Biochemist: The starting design is a 93-residue minibinder against a bacterial pyridoxamine 5'-phosphate oxidase family protein.

Target: MTLKEYFTTTEGTAVLSTADREGNVNSAIYARPHVMDDGRLAFLMRERLSYANISSNPRAAYLFKENGPGYQGKRLILNKVDESDDQELVESLRRTSHGSKKGDDITRVVYFQVTKELPLVGSGE

Starting design: GGKSKLEVSVDADKDDDGNLEVNVSVKRTSSDDDDDDSEEEAYYMMAAVQFAMLKSLFKNGGDPSNEKDKEELAKSIRDDALESLESVLKKLQ

Modelled complex:
């Protein structure tokens, strides 16, 4: 099963982790990525600490736990490679269409290359 | 190294669509120079935090409905993350 098929058909809970250049970690719940035809992952990211971190340190770790019993899922090691602030693109990727936005935070599409794919539990270390 | 300290901050809230937003920040304070291996340590710290978040979400059902429940979730994540992080960093030393 490709990552595109996997994230299209599998629901779960996920955490994206980032760090600054000093190794300070930030982790947050993120929705499933959109898998692009070229294999890159696209995330919708607001102007928060995770976004600030990847601007100086492009490495990220994504942990996805499938709904249901047990610890089924994936861990992905990511590297930021591009971004876009095209709001039409952002809205086309948004899975919920409620556009109630407060404050000055801008949502961007951030693209990551998958550098490693690991099972949620087991060897990967 | 005995002066290295961890500060864990957790914020749990819901967005306008009712989706849970949880943010965990870990700051590490050292009395000396940063270690060149800090990237590897950050990776282990990321894993520890990620699993602590999942554990708390499963335990609490993953759907805090009010400010008190959100505060309980945040506290649970912070406590679990600190315990896991301290254990991981101890083993790396």
């Amino acid at each position: 099963m490709t990552l595109k098929e996997y994230f299209t058909t599998t629901e779960g809970t996920a955490v994206l982790s980032t760090a600054d250049r000093e190794g300070n970690v930030n982790s947050a719940i993120y929705a499933r990525p959109h898998v692009m035809d070229d294999g890159r992952l696209a995330f919708l990211m607001r102007e928060r600490l995770s976004y600030a971190n990847i601007s100086s340190n492009p490495r990220a770790a994504y942990l996805f736990k499938e709904n249901g019993p047990g610890y089924q899922g994936k861990r992905l090691i990511l590297n930021k490679v591009d971004e876009s602030d095209d709001q039409e693109l952002v809205e086309s990727l948004r899975r919920t269409s409620h556009g109630s936005k407060k404050g000055d935070d801008i949502t961007r599409v951030v693209y990551f290359q998958v550098t490693k794919e690991l099972p949620l539990v087991g060897s990967g270390e | 190294g005995g002066k290295s300290k961890l500060e864990v901050s957790v914020d749990a809230d819901k967005d306008d669509d009712g989706n849970l937003e949880v943010n965990v920040s870990v700051k590490r304070t050292s009395s000396d120079d940063d270690d060149d291996d800090s990237e590897e340590e950050a990776y282990y710290m990321m894993a520890a935090v990620q699993f602590a978040m999942l554990k708390s979400l499963f335990k609490n059902g993953g759907d805090p409905s009010n400010e008190k429940d959100k505060e309980e979730l945040a506290k649970s994540i912070r406590d679990d993350a600190l315990e896991s992080l301290e254990s991981v960093l101890k083993k790396l030393q």

How does it sit?

Structural biologist: The structures are modeled, so every effect on binding is a prediction. The binder's second strand pairs with a target strand, V22, V24 and V26 making backbone hydrogen bonds to target I29, S27 and V25. Its first helix lays M46, Q50, F51, M53 and L54 across the target's sheet, around target V15, S17 and L63.

Biochemist: What do R28H in that strand and L54I in that helix do?

Structural biologist: Predicted binding is improved, and this candidate becomes the running best. H28 keeps the backbone hydrogen bond to target N24, and I54, like leucine, rests against target L63 and K65. Binder F58 shifts from target Y71 to T13. Branching nearer the backbone may adjust the fit, but neither edit is isolated.

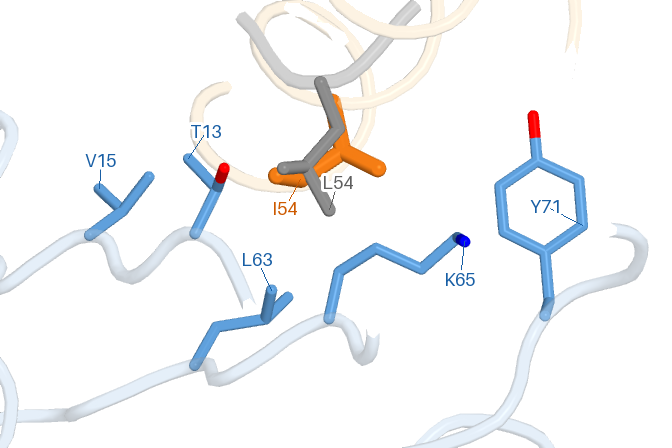
L54I near target L63 and K65, with the old side chain gray, the new one orange and target residues blue. These views use one predicted model apiece and draw its polar contacts as dashes; the text goes by what most predictions agree on, which may be fewer bonds.

Biochemist: Next, N23L in the strand with Q50A in the helix?

Structural biologist: Computed binding goes down sharply, with no reliable placement of the binder. In the running best, N23 hydrogen-bonds to target N26, and Q50 to target S17 and the backbone of V15 and A61. Neither new side chain can make such bonds, a likely cause.

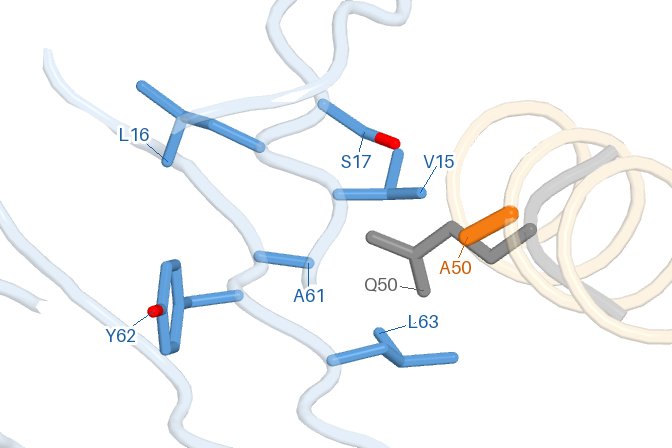
Q50A beside target V15, S17 and A61.

Biochemist: And M45Q in the helix with G62L in a loop?

Structural biologist: Predicted affinity decreases greatly, and the docking becomes uncertain. Glutamine puts a polar group where methionine meets the nonpolar target V25. Binder G62 makes a backbone hydrogen bond with target G68, possibly using a conformation that leucine adopts poorly.

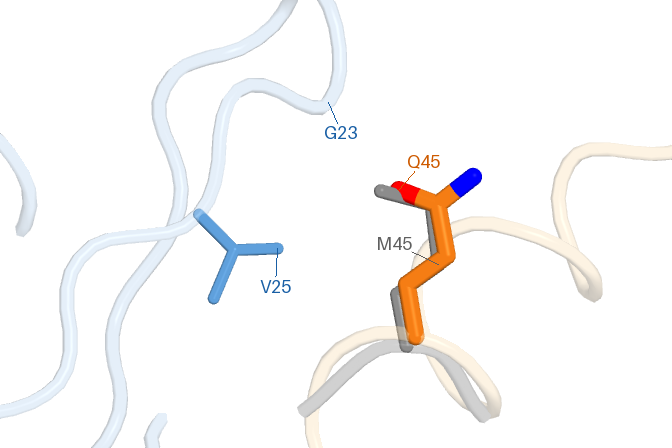
M45Q near target G23 and V25.

Biochemist: What about Q50E with G62K?

Structural biologist: These are predicted to weaken binding severely. E50 still bonds to target S17 but loses the backbone of V15 and A61, plausibly because a carboxylate cannot donate hydrogen bonds as an amide does. K62 loses target G68, and binder F51 leaves target L63, R75 and L120.

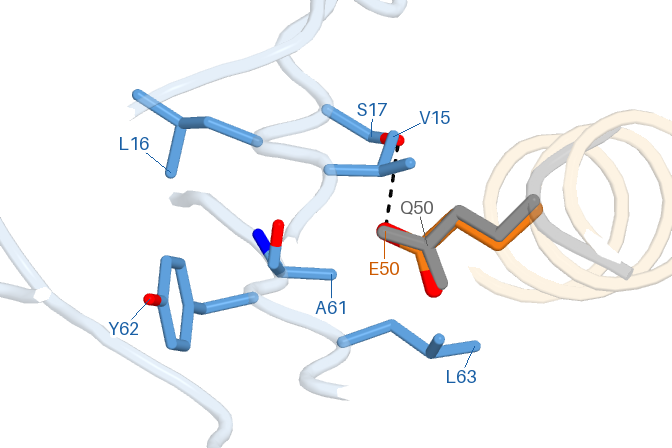
Q50E among target V15, S17, A61 and L63.

Biochemist: How do the helix edits M46S and F58D fare?

Structural biologist: Predicted binding is essentially unchanged, so the running best stays. M46 covers target S17, T18, A19, V25 and A61, whereas serine only grazes S17 and V25. D58 gives up target T13, which binder I54 picks up, and merely brushes target K65. The contacts don't explain why so much loss is tolerated.

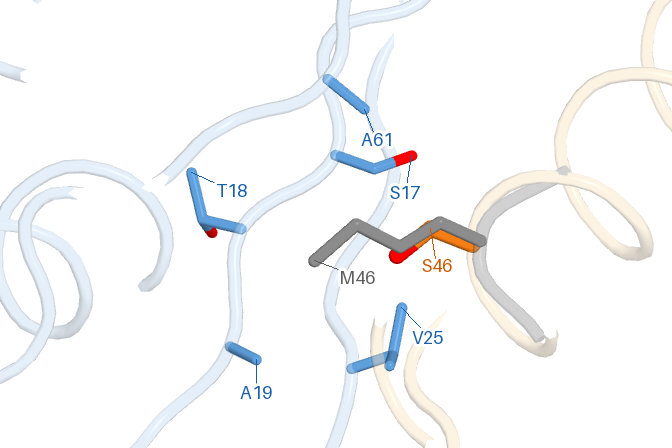
M46S facing target S17, A19 and V25.

Biochemist: Then K27R in the strand and L57F in the helix?

Structural biologist: Predicted affinity falls steeply, leaving no dependable complex. Binder K27 lies against target N24, and L57 lightly touches target T13 and I29. Arginine keeps the charge, so the rigid phenyl ring may be the harder fit, though either could be responsible.

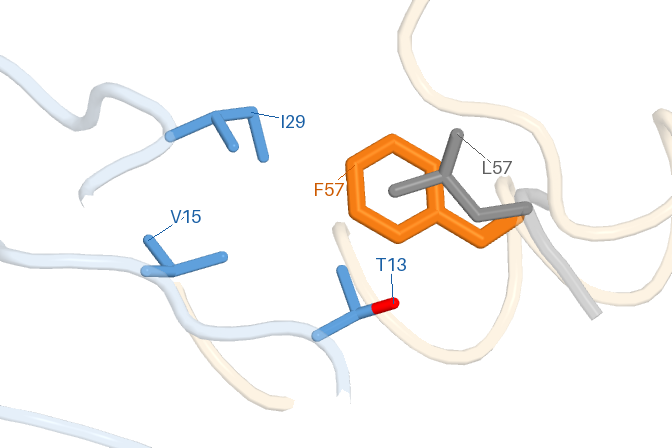
L57F near target T13 and I29.

Biochemist: What happens with helix edit M53L alongside G62A?

Structural biologist: Computed binding drops heavily, and the binder's position is unresolved. Flexible M53 fits against target V15, S27 and A28, where branched leucine may not. The glycine that bonds to target G68 is also replaced, so the blame cannot be assigned.

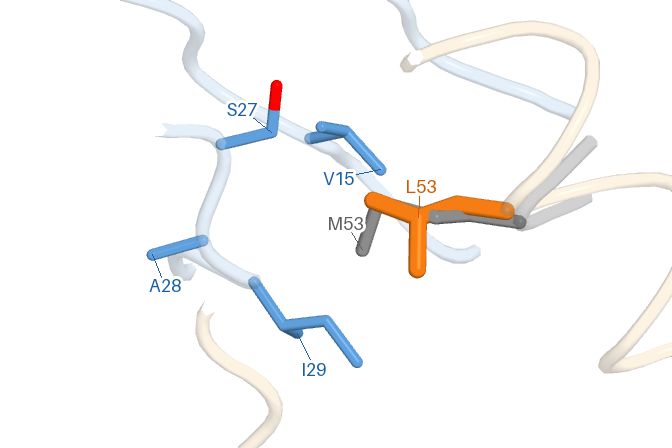
M53L beside target V15, S27 and A28.

Biochemist: And N23E in the strand with K55R in the helix?

Structural biologist: This pair is predicted to strengthen binding and joins the running best. E23 keeps the hydrogen bond to target N26 and adds close contact with N26 and A28, perhaps through its extra length. R55, like lysine, only skims target Y71. The gain comes despite binder M45 losing target V25 and Q50 losing its bond to target V15.

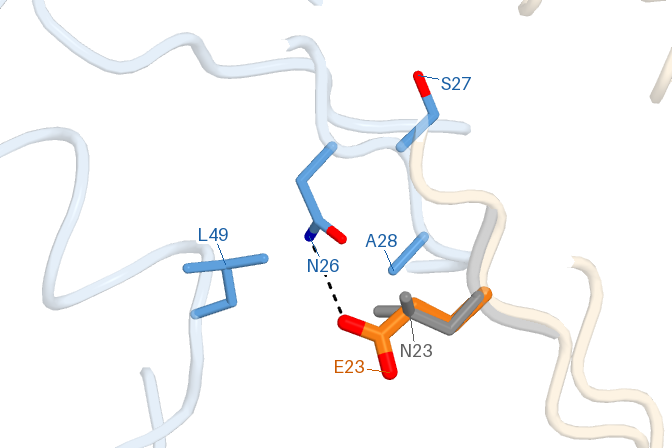
N23E alongside target N26 and A28.

Biochemist: What of E21L and V24E in the strand, plus E39L in the helix?

Structural biologist: Predicted binding is greatly reduced, with no trustworthy arrangement. Binder E21 just reaches target R46, and E39 forms a salt bridge with target R59; leucine offers neither arginine a charge. V24 pairs with target S27, and glutamate, less suited to strands than valine, may unsettle that pairing.

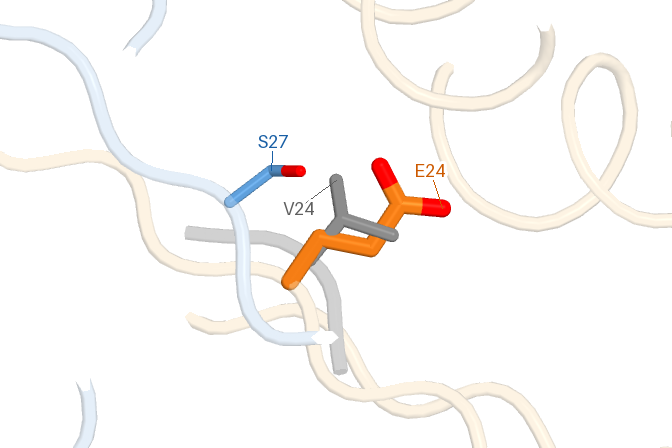
V24E opposite target S27.

Biochemist: Suppose the strand takes V22F and the helix A42Y and M46Y?

Structural biologist: Computed binding plunges, and no convincing docking emerges. Binder V22 pairs with target I29, A42 grazes target A19, G23 and V25, and M46 spreads over the neighboring sheet. Three aromatic rings probably crowd surfaces that already lie close together.

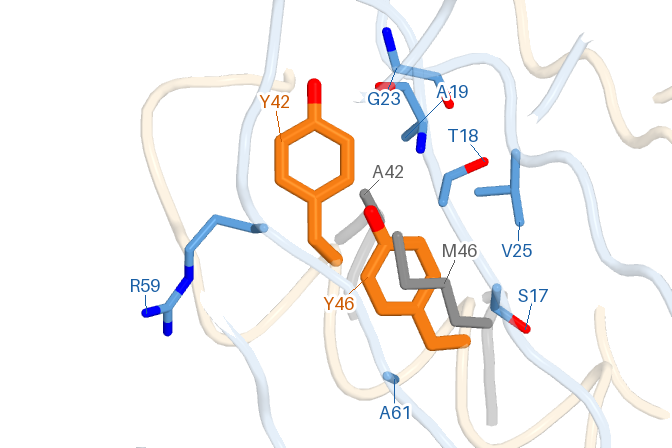
M46Y and A42Y over target S17, A19, G23 and V25.

Biochemist: How about A42G with L57K?

Structural biologist: Predicted affinity decreases markedly. G42 keeps only a faint touch on target V25, while K57 settles against target T13. Binder Y43 loses a hydrogen bond to target R59, and F51 loses target R75, although L20 and I54 gain contact. Glycine may loosen the helix, and lysine may sit badly near target I29.

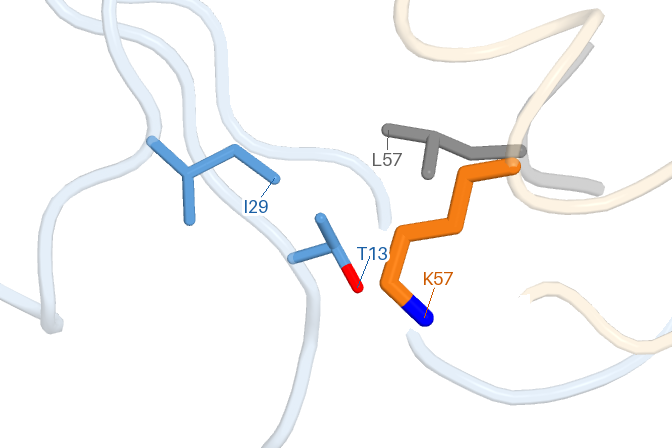
L57K near target T13 and I29.

Biochemist: And E23Q with L57T?

Structural biologist: Predicted binding is much reduced. Q23 retains the bond to target N26 but loses A28, T57 only brushes target I29, and binder M46 loses target A61. Yet binder E21 gains a salt bridge with target R46 and I54 gains contact, so these changes hardly explain so large a fall.

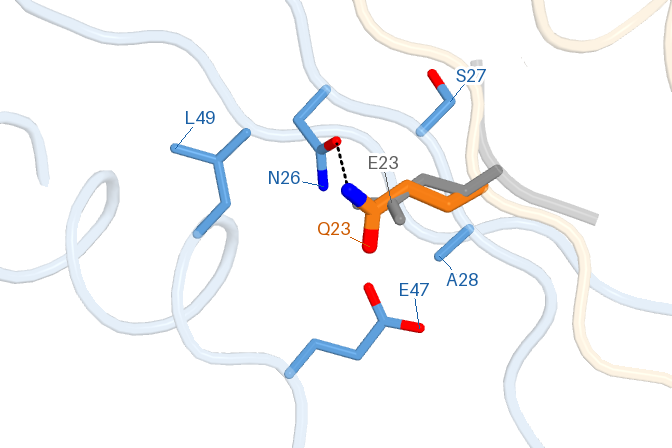
E23Q beside target N26 and A28.

Biochemist: What do the loop edits D17S and G62T do with V24L?

Structural biologist: They are predicted to weaken binding drastically, and the binder finds no clear seat. Serine shortens the side chain that meets target H98, leucine replaces the strand-favoring valine opposite target S27, and threonine displaces the glycine at target G68. Any could contribute.

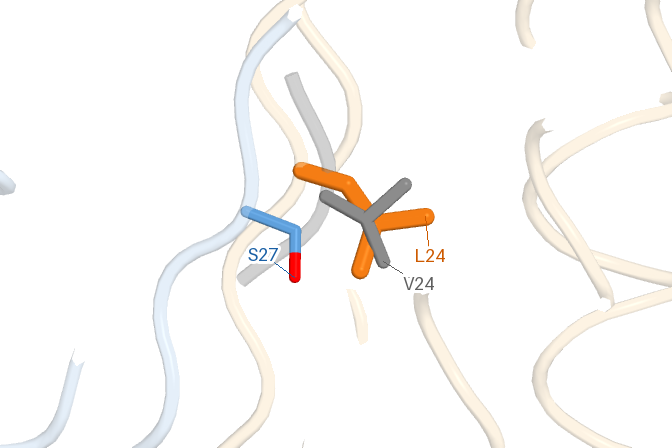
V24L across from target S27.

Biochemist: Next, S25N in the strand with D35E and E39L in the helix?

Structural biologist: Computed binding goes up, making this the running best. E35 forms a salt bridge with target R21, where aspartate had no steady contact. L39 trades the salt bridge with target R59 for contact with R21, whose long side chain offers nonpolar surface. N25 loses serine's bond to target N26 and only skims V25, N26 and L49. Binder L20, A42 and M45 gain contact, while Y43 loses some. Engaging R21 plausibly pays for the losses, and E39L is evidently tolerable in this company.

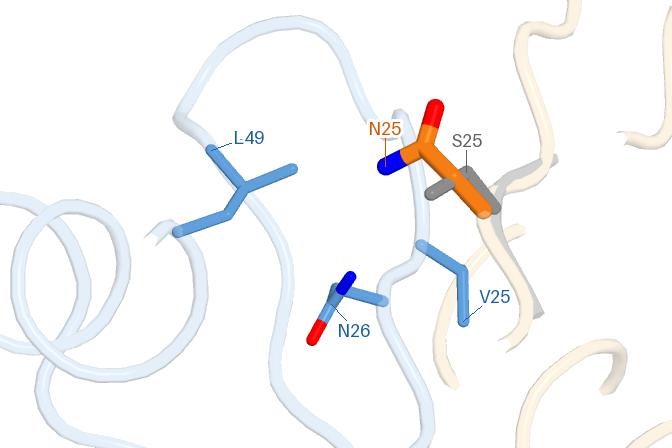
S25N near target V25, N26 and L49.

Biochemist: What about A12V in the first strand with F58D?

Structural biologist: Predicted affinity holds about level, and neither edit is kept. Binder position 12 makes no steady target contact either way. D58 swaps phenylalanine's contact with target K65 for a hydrogen bond to Y71, perhaps an even trade.

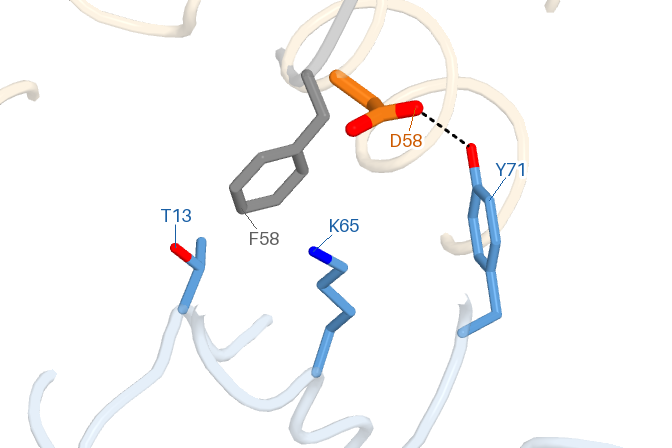
F58D near target K65 and Y71.

Biochemist: And V49A with F51L, both in the helix?

Structural biologist: Computed binding goes far down, without a credible complex. Binder V49 only grazes target S27, but F51 rests on target L63 and L120. Shrinking both may leave nonpolar space unfilled, at the interface or within the binder.

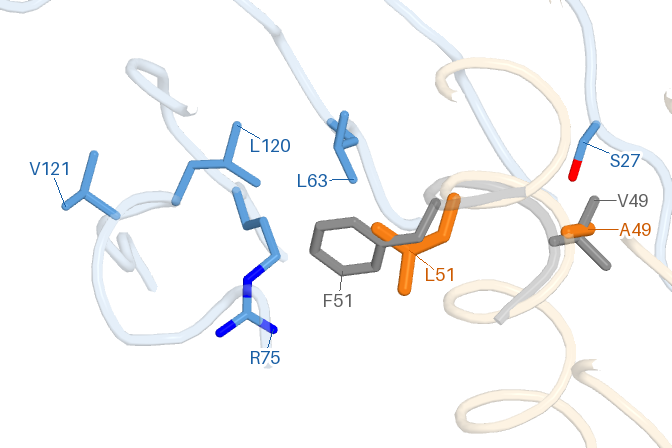
F51L and V49A with target S27, L63 and L120.

Biochemist: How does L39H with L57V fare?

Structural biologist: Predicted binding is reduced. H39 loses target R21, V57 no longer reaches target T13 or I29, and binder Q50's bond to the backbone of target V15 is lost. Both leucines seem to supply useful nonpolar reach.

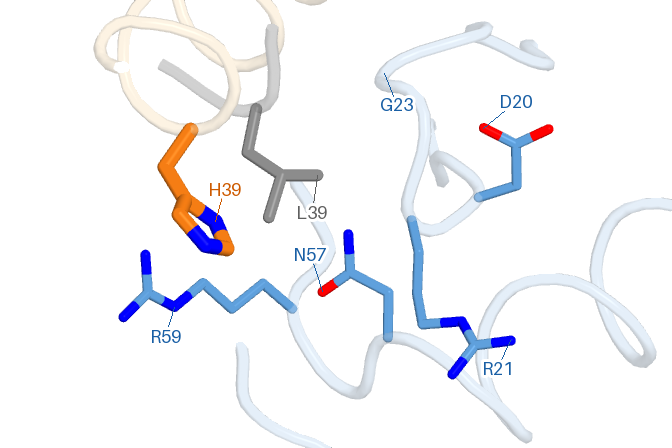
L39H near target R21 and R59.

Biochemist: And A42S with L57Q?

Structural biologist: Predicted affinity decreases. S42 still meets target G23, and Q57 grazes target T13 and I29 as leucine does. Binder M45 loses target V25, while Y43 gains target I77. The added polarity may be unwelcome, but the contacts say little.

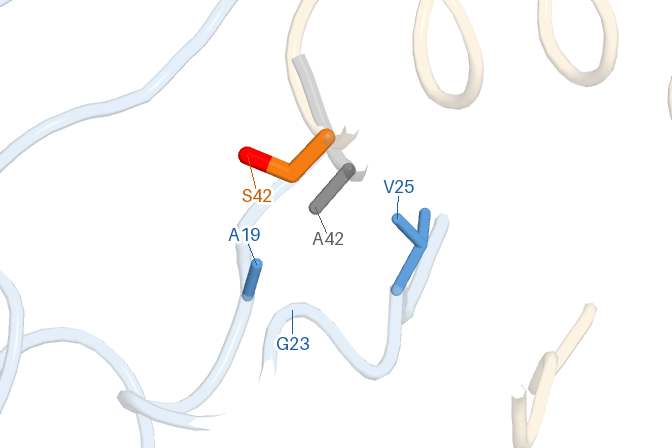
A42S beside target A19, G23 and V25.

Biochemist: What about M53K with L57F?

Structural biologist: The pair is predicted to weaken binding greatly, leaving the placement in doubt. Lysine would probably bury a charge where methionine meets target V15, S27 and A28, and phenylalanine again adds bulk near target T13 and I29.

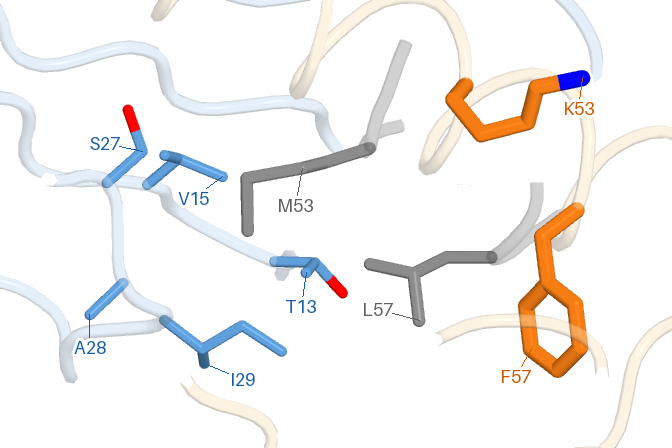
M53K and L57F, laid onto the earlier design's pose, near target T13, V15, S27 and I29.

Biochemist: Which design is best overall?

Structural biologist: The one carrying N23E, S25N, R28H, D35E, E39L, L54I and K55R. Its predicted binding is greatly improved over the start, and its interface is modeled with confidence.

Final design: GGKSKLEVSVDADKDDDGNLEVEVNVKHTSSDDDEDDSLEEAYYMMAAVQFAMIRSLFKNGGDPSNEKDKEELAKSIRDDALESLESVLKKLQ

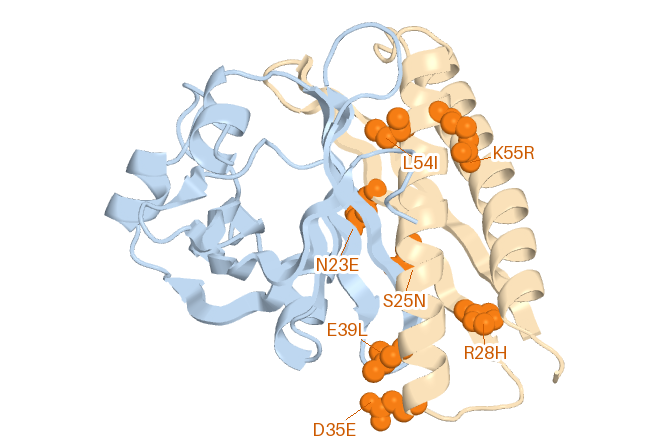
The final complex, target pale blue and binder pale orange, with side chains that differ from the start as orange spheres.

Biochemist: So what does this target want from a binder?

Structural biologist: The predictions favor a strand paired along target N24 to I29, with valines at binder positions 22 and 24 and glutamate at 23 reaching target N26. In the helix, they favor Q50 as a hydrogen-bond donor to the target backbone, with nonpolar F51, M53 and I54 over target V15, L63 and L120. E35 and L39 suit target R21. Binder positions 46 and 58 make contacts but tolerate serine and aspartate, respectively.

Every candidate replacing binder A42, L57 or G62 loses predicted affinity, so a small residue, a leucine and a glycine look safest there. Avoid crowding the sheet with aromatic rings or putting charge at 50 or 53. Since the edits always come in groups, each single-position preference remains an inference.